# Side chains at the interface of a minibinder and a *Vibrio* acetyltransferase

The starting design was a 63-residue minibinder that laid two helices against a GCN5-related N-acetyltransferase from *Vibrio caribbeanicus*. All structures and effects described here were computed from models of the interface, not measured by experiment.

Target sequence: METEIRTFIENDYLTLISWIDNEELNFQWGGPCFTFSLDLDQLWSHYKNSKVPPFILTVSSQPIGYVELVSESDFRFRICRVYIHDGFRGKGLAKKMLMQVIRLARENYRAKVLSLAVFKDNSVAKHCYQSLGFIEKQMIQRTFNEECWDLLMMEKNL

Starting design: MTMRQARRQLPRLLRRMREPGANATPAERERAMRWLLMILAAMVAVLIRRANGGPDDDDDADR

The binder's first helix was the more polar partner. Gln5 and Gln9 hydrogen-bonded to the backbone of target Ser18 and Leu38, respectively, while Arg12 and Arg16 formed salt bridges with target Asp39 and Asp41. On the second helix, Trp35 lay against target Glu10, Leu40, Asp41 and Trp44, flanked by Arg31 on target Trp44 and Arg34 on target Glu10. The binder's Met1, Met38 and Ile39 gathered around target Leu14.

Each round altered the reference, meaning the best binder so far, beginning with this design.

## Helix 2 and the C-terminal loop

Round 1 combined Arg31Phe, Ala42Pro and Arg63Lys. Arg31 had rested on target Trp44, Ala42 had grazed target Leu14, and Arg63 had no lasting partner. The variant ranked far worse and could not be placed reliably on the target. Proline may have distorted helix 2, or arginine's contact with the tryptophan ring may have been missed.

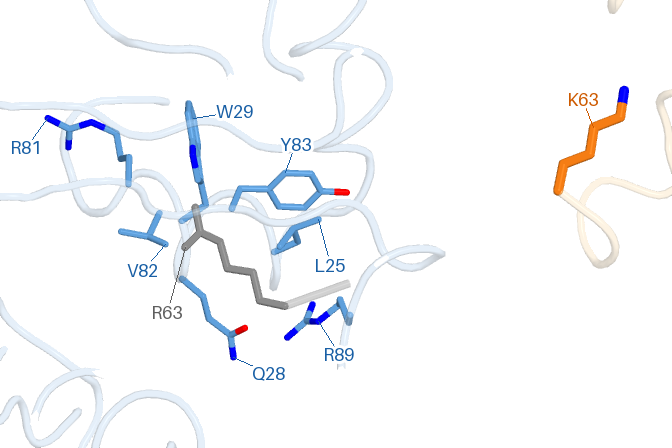
Arg63Lys overlaid on the earlier pose, with the old side chain gray, the new one orange, and target residues, including Gln28, Trp29 and Tyr83, blue. These views use one predicted model apiece and draw its polar contacts as dashes; the text goes by what most predictions agree on, which may be fewer bonds.

Round 2 tested Pro55Asp at a loop position that made no steady contact. It was predicted to be harmless but brought no gain. Aspartate found no partner either, so its charge probably stayed in solvent.

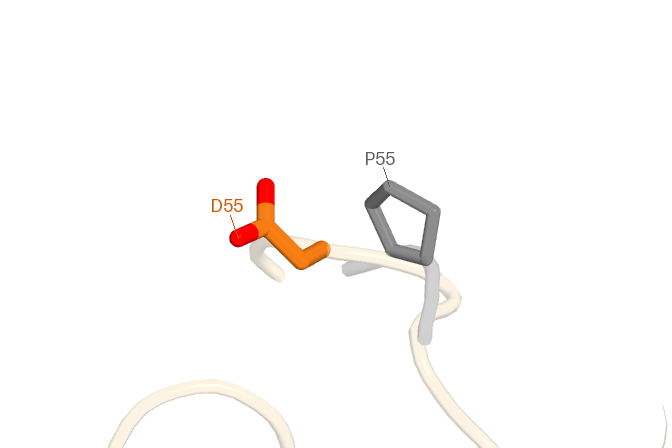
Pro55Asp, with no target residue close enough to draw.

Round 3 paired Arg31Gln, at the contact with target Trp44, with Asp59Gln in the unengaged loop. The pair scored far below the reference, and the pose became uncertain. Position 31 was the likelier cause, since only it had held the target, but neither substitution was tested alone.

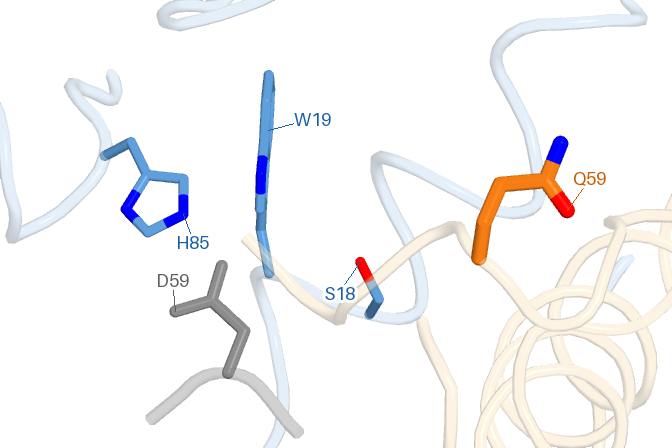
Asp59Gln overlaid on the earlier pose, near target Ser18, Trp19 and His85.

In round 4, Asp62Leu replaced another loop residue without a partner. The ranking stayed about level. Leucine also remained free, apparently having no surface to bury itself against.

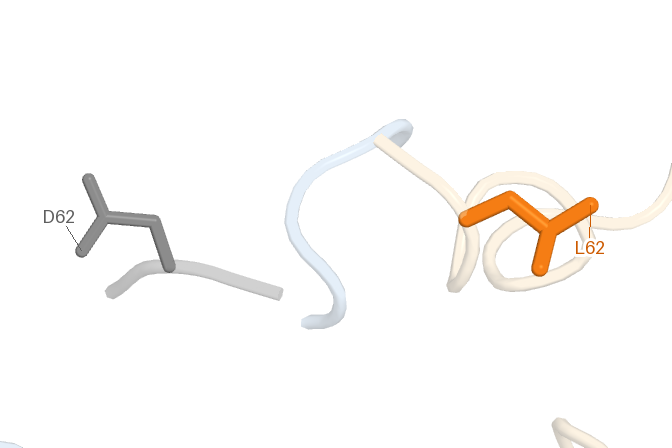
Asp62Leu, with the old binder overlaid on the new pose and no target residue in range.

## The inner and outer faces of the helices

Round 5 introduced Arg18Ala on helix 1, where arginine had not engaged the target. The variant roughly tied with the reference. Alanine made no contact, and although binder Arg12 gained a hydrogen bond to the backbone of target Leu38, this brought no evident advantage.

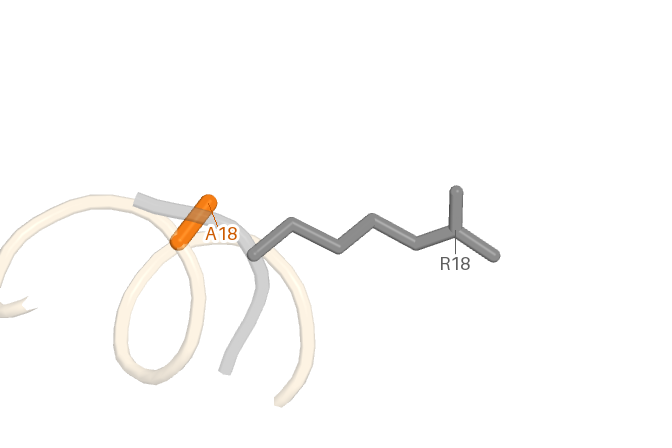
Arg18Ala, with no target residue nearby.

Round 6 brought together Gln9Glu, Arg31Lys and Met38Arg. Gln9 had touched target Ile17 and Asp39 alongside its backbone bond, Arg31 had covered target Trp44, and Met38 had lain on target Glu10 and Leu14. The trio came out far behind in the prediction, without a dependable pose. Each was a plausible culprit: glutamate put negative charge near target Asp39, lysine lacked arginine's flat guanidinium group, and the new arginine brought charge to a leucine surface.

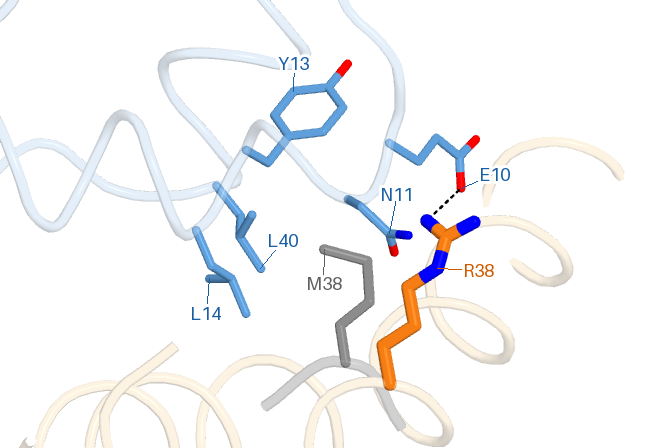
Met38Arg among target Glu10, Asn11, Tyr13, Leu14 and Leu40.

Round 7 joined Arg18Ala and Pro55Asp with Glu30Ala on helix 2, all at positions lacking steady contacts. This design ranked better and became the reference. None of the new residues engaged the target, so contacts did not explain the gain. Because the first two had been neutral alone, Glu30Ala or the combination may have mattered, perhaps by favoring helix or removing negative charge opposite an acidic target surface.

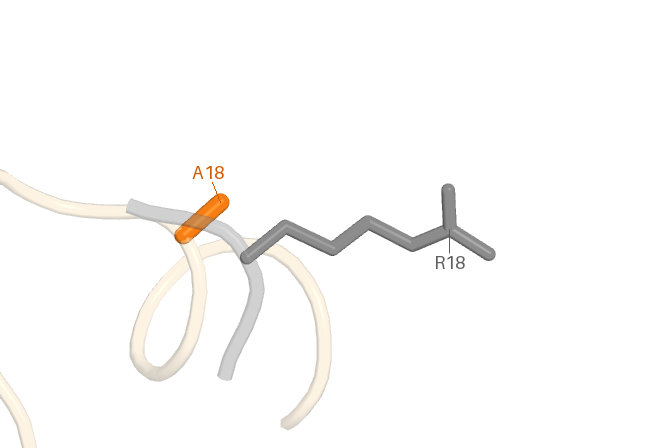
Arg18Ala, with no target residue within drawing distance.

Round 8 tried Ala45Arg at a helix 2 position that had no hold on the target. The prediction hardly moved. Despite its length, arginine formed no lasting salt bridge or other contact.

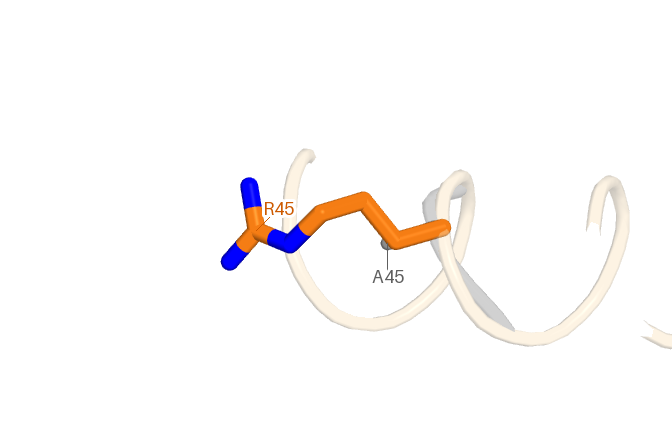
Ala45Arg, with no target residue in range.

Round 9 made the substitution Pro11Ala in helix 1, where proline had no steady target contact. It scored far above the reference and was carried forward. Alanine did not engage the target either, suggesting an effect within the binder. Proline lacks the backbone NH that a helix needs for regular hydrogen bonding, so restoring it may have steadied the stretch bearing Gln9 and Arg12.

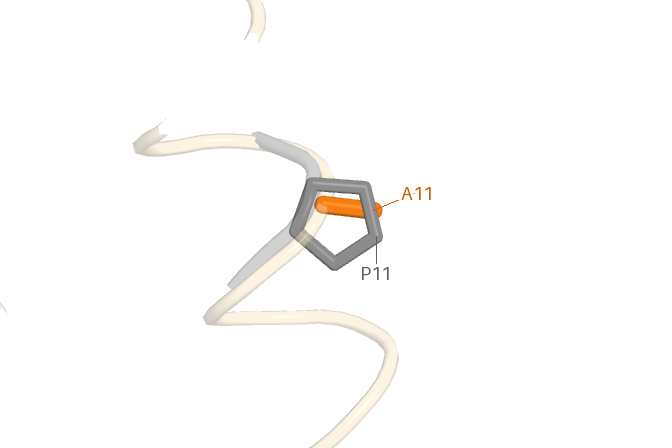
Pro11Ala, with no target residue close enough to show.

Round 10 combined Pro20Ala in helix 1 with Ala32Trp in helix 2, replacing residues that had no target partners. The pair was predicted to be helpful, and both entered the reference. Neither gained a steady contact. Removing another proline or improving the binder's internal packing could have contributed, but the effects were not separated.

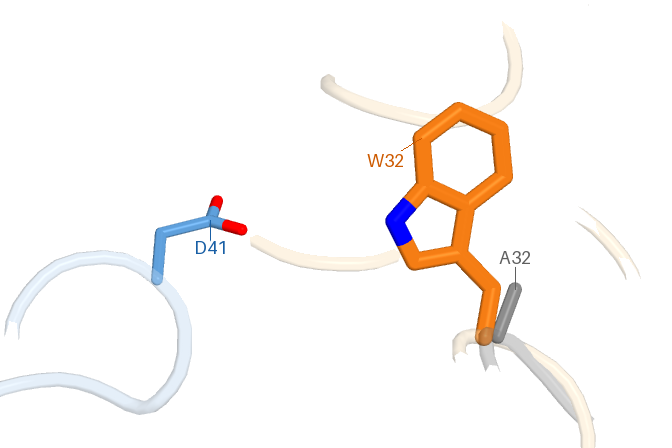
Ala32Trp near target Asp41.

## The N-terminus and the surface around target Leu14

Round 11 tested Met1Gln with Arg31Trp. By then Met1 spread across target Leu14, Ile17 and Ser18, while Arg31 still leaned on target Trp44. The variant ranked far worse, and its placement was unreliable. Glutamine may have been too polar for the first patch, or tryptophan too bulky for the second.

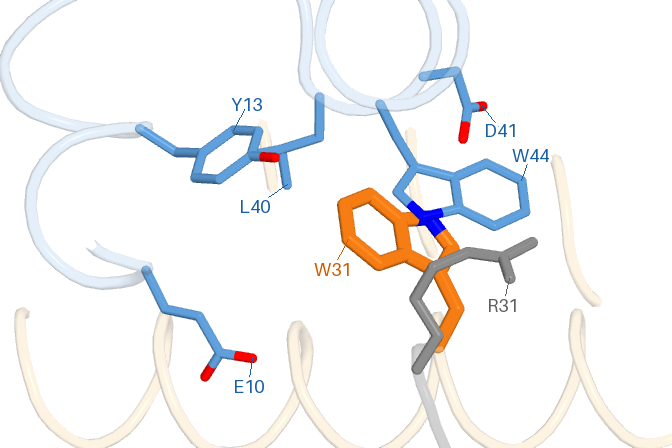
Arg31Trp beside target Glu10, Tyr13, Leu40, Asp41 and Trp44.

Round 12 paired Gln5Asn with Ala42Leu. Gln5 had lain against target Ser18 and bonded to its backbone, whereas Ala42 only brushed target Leu14. Together they were predicted to be very harmful. Asn5 lost the hydrogen bond and scarcely reached the serine, and Leu42 made no more contact than alanine had. Amid other shifts, binder Met1 left target Ile17, and binder Gln9 lost a backbone bond it had acquired with target Leu40. Asparagine was probably too short, although leucine could have shared the blame.

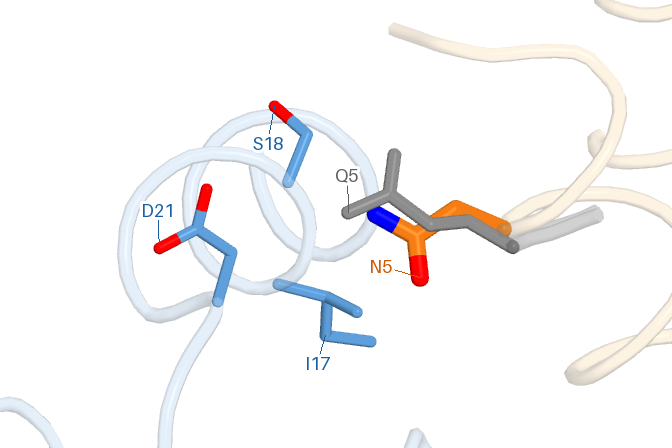
Gln5Asn near target Ile17, Ser18 and Asp21.

Round 13 examined Gln9His alone. Glutamine had contacted target Ile17 and Asp39 and hydrogen-bonded to the backbone of target Leu38 and Leu40. The variant fell far behind in the prediction. Histidine kept the packing but lost the backbone bonds, and binder Met1 and Arg12 shed contacts even as Met38 gained some. The rigid ring probably could not reproduce the geometry of glutamine's amide, which can both donate and accept hydrogen bonds.

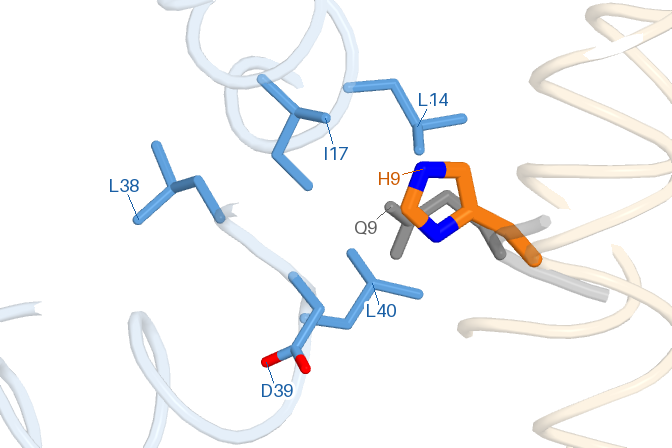
Gln9His among target Leu14, Ile17, Leu38, Asp39 and Leu40.

Round 14 revisited Ala45Arg on the updated reference, where alanine still had no partner. The two designs scored about the same. Arginine again found nothing to hold, consistent with a position outside the interface.

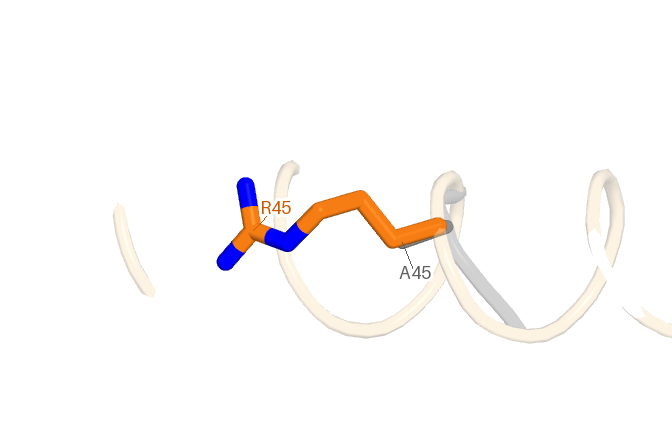
Ala45Arg, with no target residue near enough to draw.

Round 15 combined Arg31Gln, Met38Ile and Ile39Val. Arg31 had touched target Trp44, Met38 target Glu10 and Leu14, and Ile39 target Leu14 and Leu40. The design scored far below the reference. Gln31 stayed on target Trp44 and added hydrogen bonds to it and to target Glu10, while Ile38 kept methionine's partners, but the smaller Val39 lost target Leu40. Looser hydrophobic packing or the missing positive charge may have outweighed the new bonds.

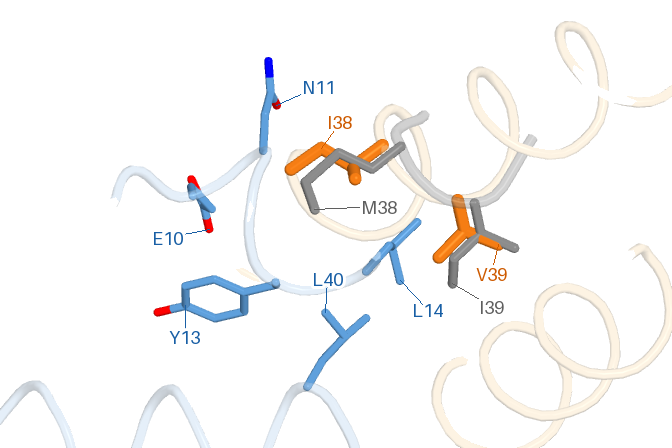
Met38Ile and Ile39Val facing target Glu10, Asn11, Tyr13, Leu14 and Leu40.

Round 16 tested Met1Ser, removing the side chain that covered target Leu14, Ile17 and Ser18. It ranked worse. Serine made no steady contact, and binder Gln9 and Arg12 lost their bonds to the backbone of target Leu38 and Ser37, respectively, despite some new packing nearby. A small polar residue probably could not replace methionine's long, nonpolar cover.

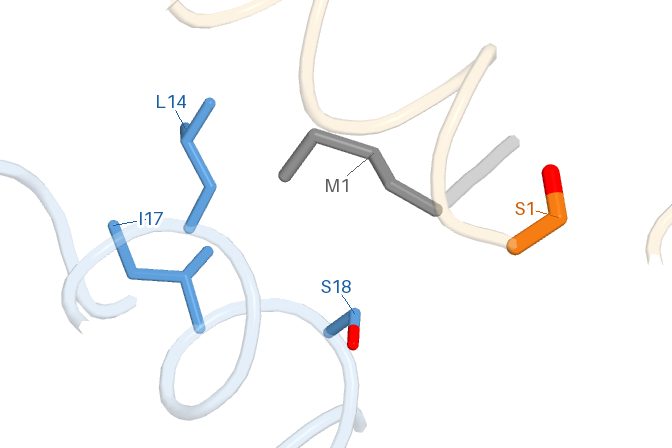
Met1Ser beside target Leu14, Ile17 and Ser18.

## The interface as a whole

The best design came from round 10 and carried Pro11Ala, Arg18Ala, Pro20Ala, Glu30Ala, Ala32Trp and Pro55Asp. It ranked far better than the start, with a confidently predicted interface, although none of these residues steadily touched the target.

Final design: MTMRQARRQLARLLRRMAEAGANATPAERARWMRWLLMILAAMVAVLIRRANGGDDDDDDADR

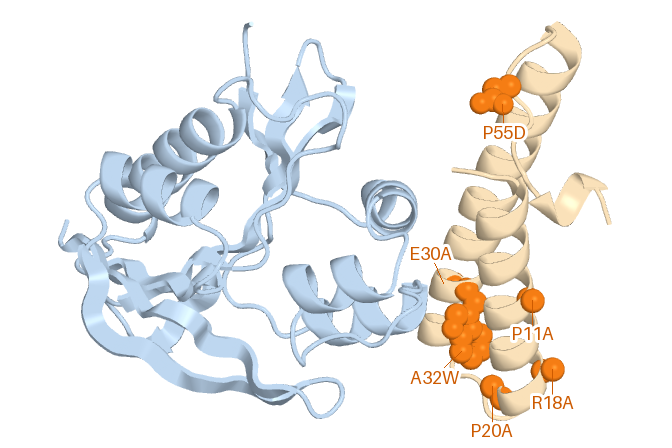
The final complex, with the target pale blue, the binder pale orange, and side chains that differ from the start as orange spheres.

For this target, the predictions favored a long nonpolar side chain at binder position 1 and glutamine at position 9, both supported by single substitutions. Combined substitutions also argued, less directly, for keeping Gln5 within reach of the target backbone and Met38 and Ile39 over the target's leucine patch. Every variant that replaced Arg31 fared much worse, though always alongside other changes. Trp35 and the salt bridges from binder Arg12 and Arg34 to target Asp39 and Glu10 persisted but were never tested.

The predictions thus favored preserving this contact face and improving the helices that support it, most clearly by replacing Pro11 with alanine. They argued against shortening the contacting side chains or disrupting their bonds to the target backbone, and showed little benefit from isolated changes at position 45 or in the C-terminal loop.